Biochemist: The target is a barstar (barnase inhibitor) domain-containing protein from Gammaproteobacteria, possibly just one domain of it. Its site is a mostly helical surface that mixes acidic, polar and hydrophobic side chains.

The target sequence is MKVIIDWSEIQSPDDYFSQLLPQVGAPDWHGRNLNALADSLVTGGINKLEPPFCLINLQTGSVPPELQDFVTGLNEIYDEASSNGRKISVFSE

The starting nanobody is EVQLVESGGGVVQPGGSLRLSCVASRIGFILRLVAWYRQTPGNQRDWLATISRRGRIRYADSVKGRFTVSRDNAKNTVYLQMNSLRPEDTALYYCRDGYNEYWGQGTLVTVSS

A model of the two together, with the target as the first chain:
């Protein structure tokens, strides 16, 4: 199963979650922040799509400079999930 | 609701040093991704540095070599060590939690002869 993120369309964290959350079958009440994402991906039991899955980042040269901290947090969440046996294979283009 | 709390601000002479601290108001709230900002009157908040839970660090070019961010996870505290302070470093300093987008109320740093 592949989750695809197009960074050319992302200007805010909210834009990221608008792409991600439908693809993982998140409930409507899923928070649109890194804390909620850590709950759903590392702890689990919330989204219809659970690890393992592939996450493909397209157009990563288009990441706004102001989102670099957000991207750092995303990557640490994906790494933490994988370290706990909930493998999220992250690819960038 | 959680608030971040900055401390350690004060008045210091040019060339001096200060160490700021950032903690959470709620016991049990874990600081993960924390950034430091500062704001001068009439200006936007300027990003200074970010430290992640695992210790990845980024600095703004304007403070590289003078400011150091660090964390002590056992104390759930993030620090900003400011050295070689200049009058232009006079500002209100904030920390920000990147996971929940919480801010602190700020601590004032005045660098003055």
């Amino acid at each position: 199963m592949k989750v695809i993120i197009d960074w050319s369309e992302i200007q805010s964290p909210d834009d990221y979650f608008s792409q991600l959350l439908p693809q993982v079958g998140a409930p409507d009440w899923h928070g649109r922040n890194l804390n909620a994402l850590a709950d759903s991906l590392v702890t689990g039991g919330i989204n219809k799509l659970e690890p393992p899955f592939c996450l493909i980042n397209l157009q990563t040269g288009s990441v706004p400079p102001e989102l670099q901290d957000f991207v750092t947090g995303l990557n640490e969440i994906y790494d933490e999930a994988s370290s706990n046996g909930r493998k999220i294979s992250v690819f960038s283009e | 609701e959680v608030q971040l709390v900055e401390s350690g601000g004060g008045v210091v002479q040019p060339g001096g040093s200060l160490r700021l601290s950032c903690v959470a108001s709620r016991i049990g709230f874990i600081l993960r991704l924390v950034a430091w900002y500062r704001q001068t009157p009439g200006n936007q908040r300027d990003w200074l540095a970010t430290i992640s839970r695992r210790g990845r660090i980024r600095y703004a070019d304007s403070v590289k070599g003078r400011f150091t961010v660090s964390r002590d996870n056992a104390k759930n505290t993030v620090y900003l060590q400011m050295n070689s302070l200049r009058p232009e470093d006079t500002a209100l300093y904030y920390c920000r939690d990147g996971y929940n987008e919480y801010w602190g109320q700020g601590t004032l740093v005045t660098v003055s002869s």

Structural biologist: All structures and effects here are predictions, with no experimental confirmation. Numbering runs sequentially along each chain, without an antibody scheme. Each trial mutates the template, meaning the best nanobody so far.

Biochemist: The first trial changes CDR2: R to Y at position 53 and R to A at position 54. What happens?

Structural biologist: R53 makes a backbone hydrogen bond with target E76, and R54 rests against that glutamate. Computed binding goes down sharply, and no reliable pose emerges. Losing two positive charges beside an acidic surface may be responsible, but the mutations cannot be separated.

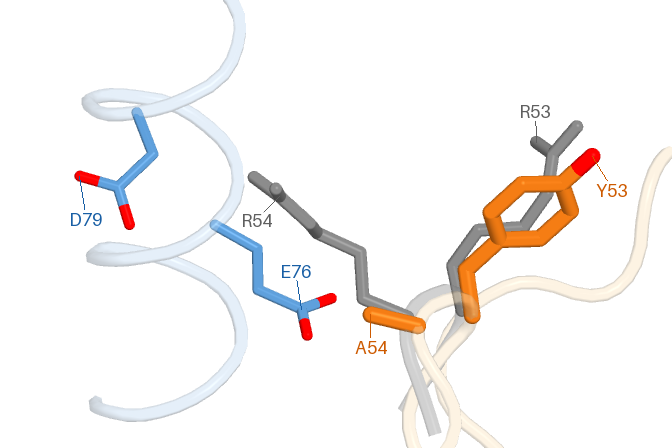
R to Y at position 53 and R to A at position 54, overlaid on the earlier pose near target E76 and D79, with old side chains gray, new ones orange and target residues blue. These views use one predicted model apiece and draw its polar contacts as dashes; only those that persist from model to model count as bonds in the text.

Biochemist: What about V to I at position 34, in CDR1?

Structural biologist: The valine has no stable contact with the target. Predicted affinity increases, and this becomes the template. Isoleucine makes no lasting contact either, so the interface contacts don't explain the gain.

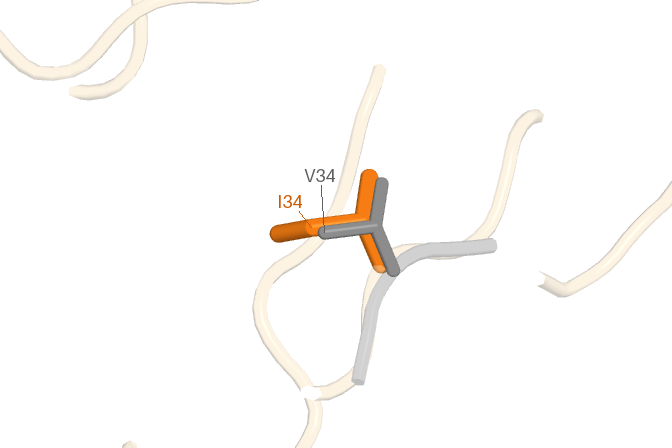
V to I at position 34, with no target residue close enough to show.

Biochemist: And R to T at position 32, in the same loop?

Structural biologist: R32 hydrogen-bonds to target N35. The modelled interface deteriorates badly, leaving the placement uncertain. Threonine is probably too short to reach that partner.

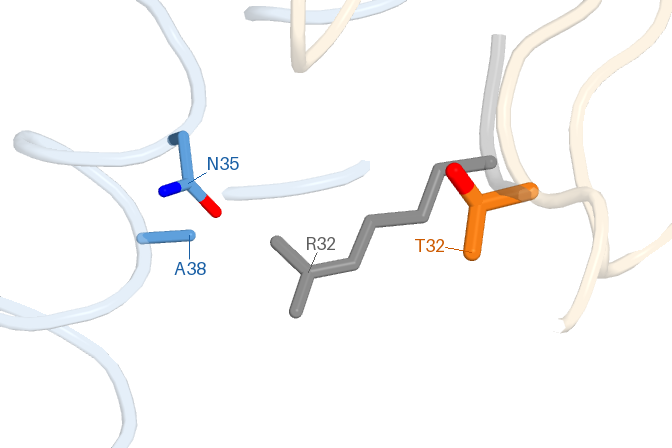
R to T at position 32, with target N35 and A38.

Biochemist: In CDR2, how does S to T at position 52 fare?

Structural biologist: S52 hydrogen-bonds to target E76. The predicted effect is strongly negative, with no dependable pose. Threonine keeps a hydroxyl, but its extra methyl may be awkward in this template's arrangement.

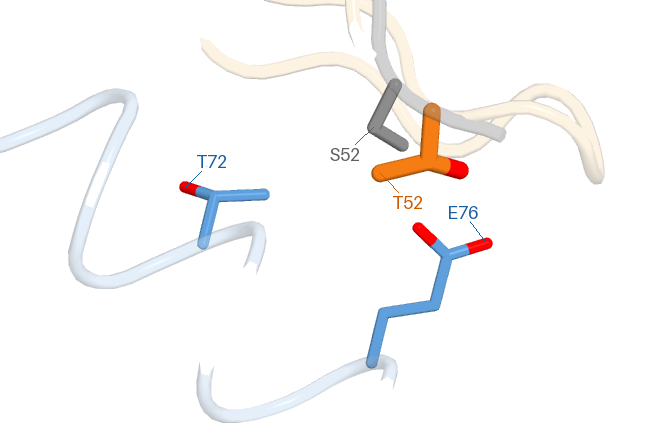
S to T at position 52, with target T72 and E76.

Biochemist: And S to N at position 52?

Structural biologist: That replaces the same hydrogen-bonding serine. Predicted affinity decreases steeply, and the docking is again uncertain. An amide can donate hydrogen bonds, but perhaps not with the geometry that target E76 requires here.

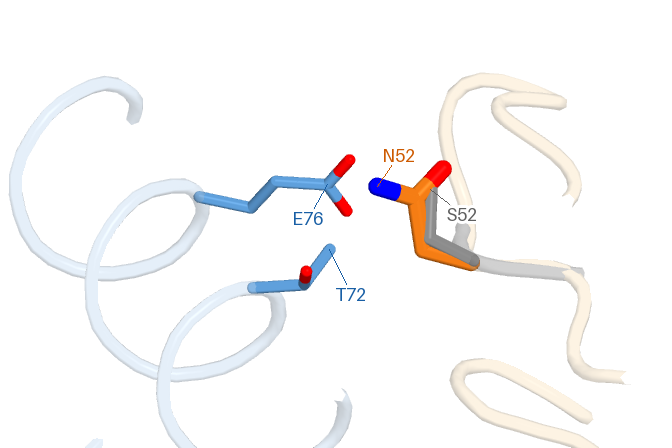
S to N at position 52, overlaid on the earlier pose near target T72 and E76.

Biochemist: What does R to E at position 56 do?

Structural biologist: This CDR2 arginine only grazes target E76. Computed binding goes up, so the mutation joins V to I at position 34 in the template. The glutamate just brushes target T72, too little to account for the gain. It might ease repulsion within an arginine-rich loop.

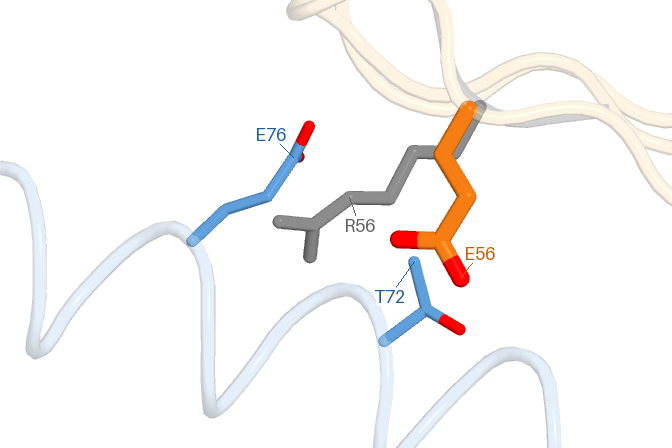
R to E at position 56, with target T72 and E76.

Biochemist: How does S to T at position 52 behave in this template?

Structural biologist: The serine still hydrogen-bonds to target E76. Once more the modelled interface deteriorates severely, without a settled pose. The charge reversal nearby apparently does nothing to accommodate threonine.

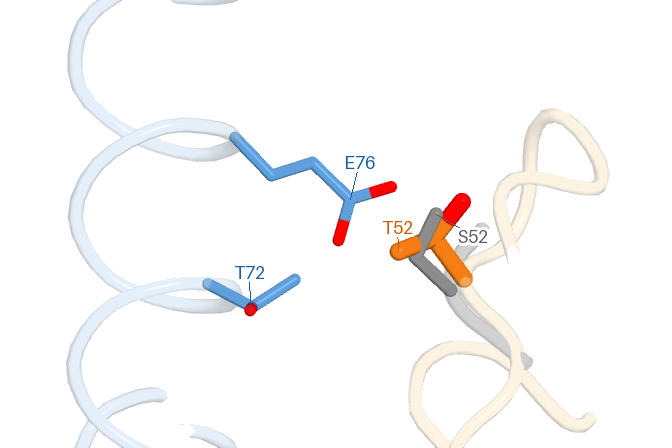
S to T at position 52, beside target T72 and E76.

Biochemist: In CDR3, what comes of Y to Q at position 99?

Structural biologist: Y99 forms backbone-to-backbone hydrogen bonds with target L34 and N35, and packs against both and I77. Computed binding goes down a long way, and the pose becomes unreliable. Glutamine offers the same backbone groups, so the aromatic ring probably supplies the packing that holds them in place.

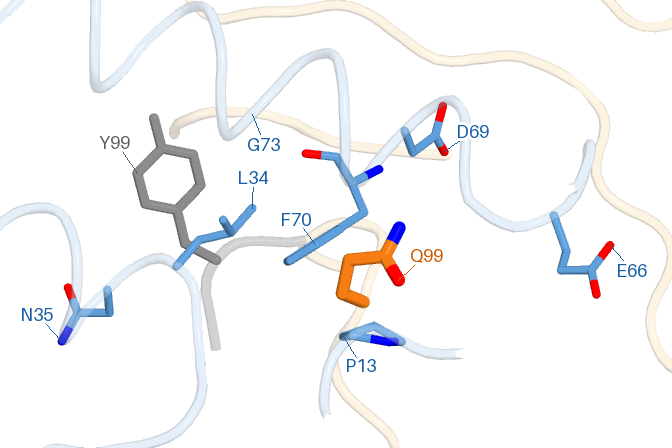
Y to Q at position 99, overlaid on the earlier pose among target residues including L34, N35 and F70.

Biochemist: What about R to K at position 54?

Structural biologist: In this template, R54 has a backbone hydrogen bond with target E76, and both packs against and salt-bridges target D79. Predicted affinity is essentially unchanged, so the template stays. Lysine loses the packing but keeps the hydrogen bond and salt bridge, suggesting that either long, positive side chain serves.

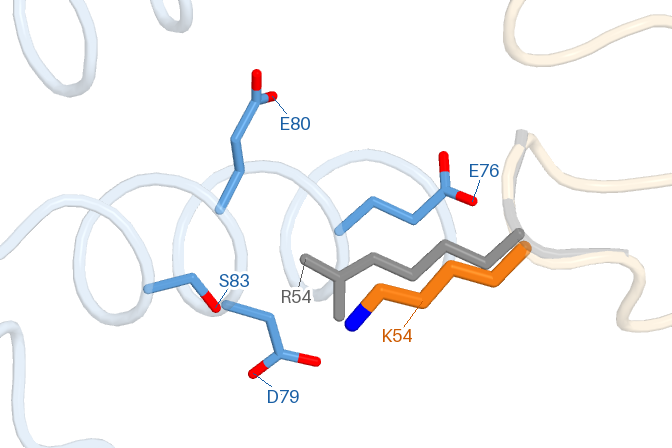
R to K at position 54, with target E76, D79, E80 and S83.

Biochemist: And N to D at position 100, in CDR3?

Structural biologist: N100 lies against target N35 and hydrogen-bonds to it. The predicted effect is negative. Aspartate keeps the packing but loses the bond in this model. Its negative charge may suit this spot less well than a neutral amide.

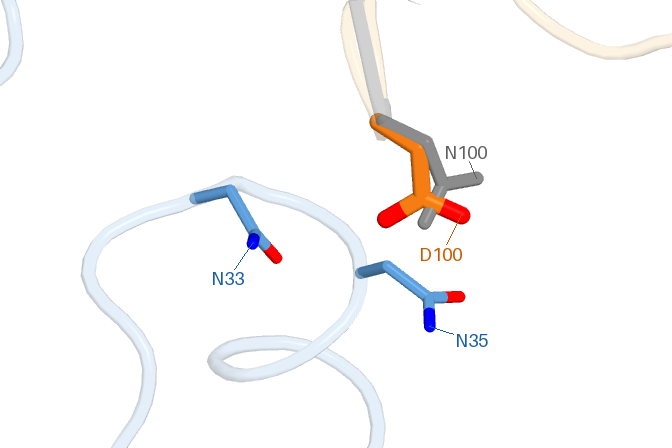
N to D at position 100, with target N33 and N35.

Biochemist: How about Y to V at position 99?

Structural biologist: This removes the tyrosine seated against target L34, N35 and I77. Predicted affinity decreases greatly, with no convincing pose. Since valine is hydrophobic and glutamine polar, the shared problem is probably the missing large ring.

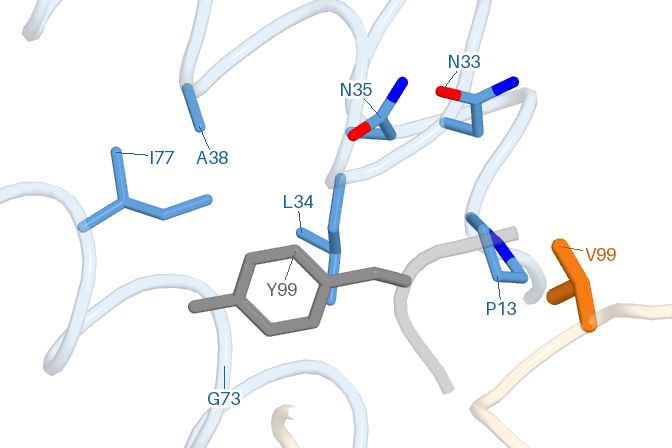
Y to V at position 99, overlaid on the earlier pose among target residues including L34, N35 and I77.

Biochemist: What follows from R to L at position 54 together with N to H at position 100?

Structural biologist: R54 engages target E76 and D79, while N100 bonds to target N35. The modelled interface deteriorates drastically, and the nanobody has no clear placement. Leucine cannot form a salt bridge, and histidine is bulkier than asparagine. Either or both could be responsible.

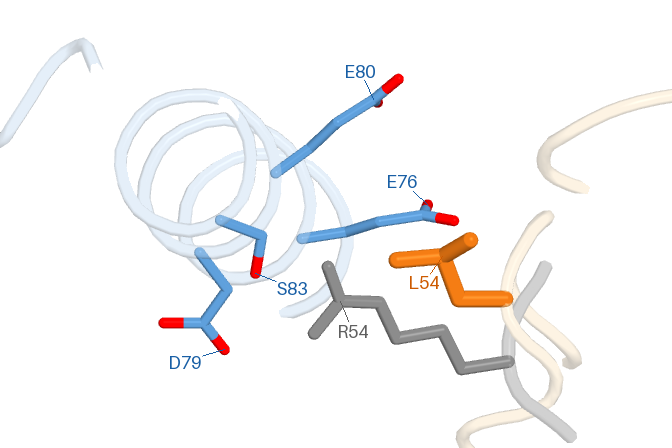
R to L at position 54, with target E76, D79, E80 and S83.

Biochemist: And R to Q at position 53?

Structural biologist: Here R53 makes a salt bridge with target E80 as well as its backbone hydrogen bond with E76. Computed binding goes down heavily, leaving no trustworthy pose. Glutamine is long and polar but neutral, which suggests that the charge matters.

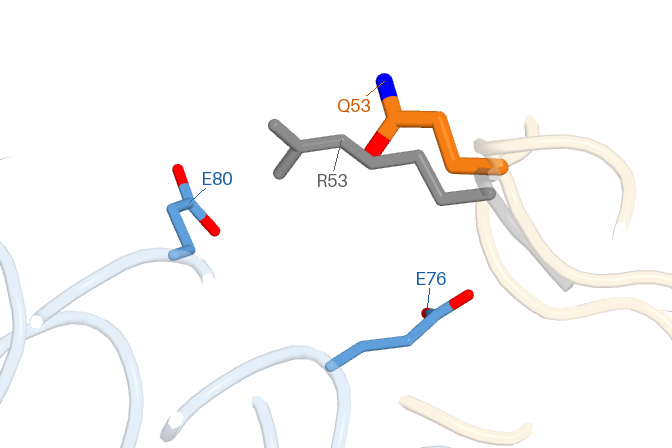
R to Q at position 53, with target E76 and E80.

Biochemist: What about S to T at position 52 combined with G to I at position 98?

Structural biologist: S52 hydrogen-bonds to target E76, and G98, in CDR3, hardly reaches target L34. The predicted effect is positive, and both mutations enter the template. I98 packs against target D69, while T52 only skims target T72 and E76. The nanobody's L33 shifts from target D69 to T72, and R53 and R54 lose their backbone bonds to E76.

Threonine alone was strongly unfavorable in the same template, so the isoleucine seems to make the difference, perhaps by supporting an arrangement that depends less on position 52. Without a trial of isoleucine alone, we cannot tell whether threonine contributes.

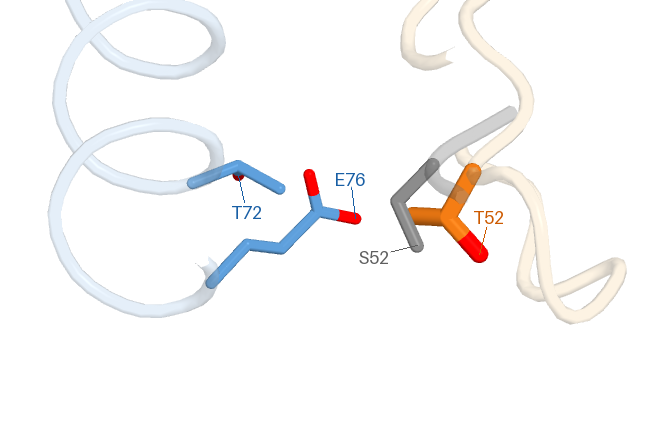
S to T at position 52, shown with target T72 and E76.

Biochemist: How does I to N at position 98 fare?

Structural biologist: I98 rests against target D69. Predicted affinity decreases dramatically, and the pose is no longer reliable. Asparagine is similar in size but polar, so nonpolar packing probably matters here, even beside an aspartate.

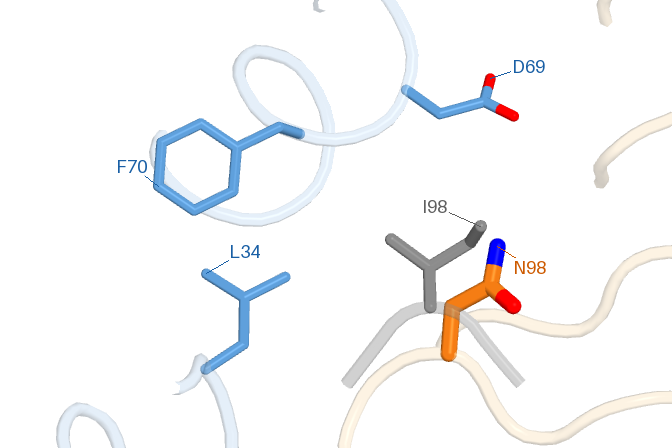
I to N at position 98, with target L34, D69 and F70.

Biochemist: And N to D at position 100 in this template?

Structural biologist: N100 still packs against and hydrogen-bonds to target N35. The predicted effect is strongly negative. Aspartate retains both contacts this time, so they don't explain the drop. An unfavorable negative charge near an acidic target would fit both trials of this mutation.

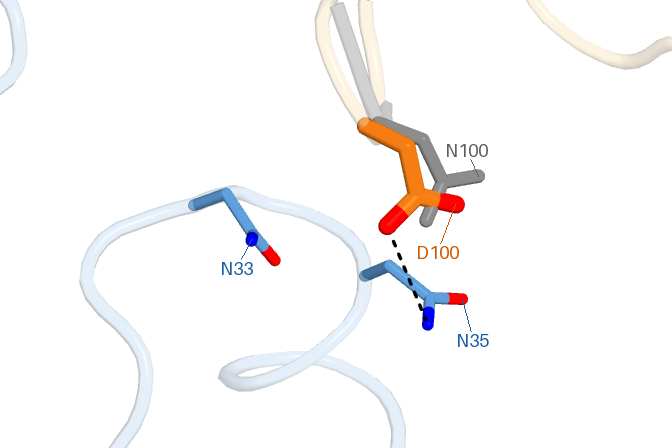
N to D at position 100, beside target N33 and N35.

Biochemist: Which design is best overall?

Structural biologist: The one carrying V to I at position 34, S to T at position 52, R to E at position 56 and G to I at position 98. Its predicted affinity is far above the starting design's, and its interface is modelled with confidence.

Its sequence is EVQLVESGGGVVQPGGSLRLSCVASRIGFILRLIAWYRQTPGNQRDWLATITRRGEIRYADSVKGRFTVSRDNAKNTVYLQMNSLRPEDTALYYCRDIYNEYWGQGTLVTVSS

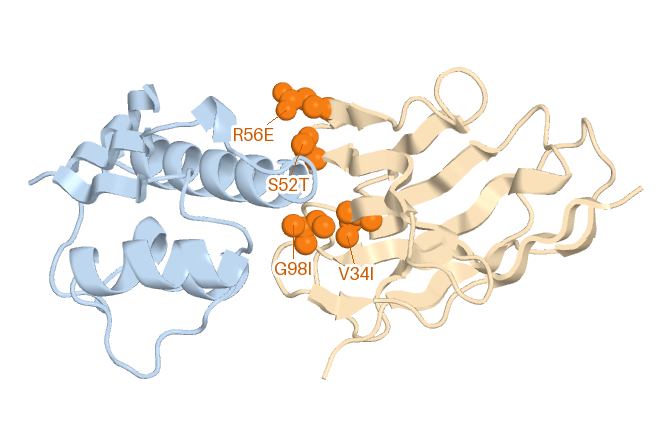
The final complex, with the target pale blue, the nanobody pale orange and the side chains that differ from the start as orange spheres.

Biochemist: So what does this target want from a binder?

Structural biologist: The predictions favor tyrosine at position 99, packing against target L34, N35 and I77, pairing backbones with L34 and N35, and hydrogen-bonding to E76. They favor a long arginine at 32 and a neutral asparagine at 100, both bonding to target N35, and a hydrophobic isoleucine at 98 against target D69. The nanobody's T50 and R58 also hold D69, by a hydrogen bond and a salt bridge, and its L33 packs against target T72, though none of those three was varied.

Away from the main contacts, the predictions prefer isoleucine at 34 and glutamate at 56. Earlier templates favor arginine at 53 and accept arginine or lysine at 54. They argue against removing those positive charges, losing the ring at 99, shortening 32, or placing aspartate at 100 or asparagine at 52 or 98. Threonine at 52 is favorable only in the design that pairs it with isoleucine at 98.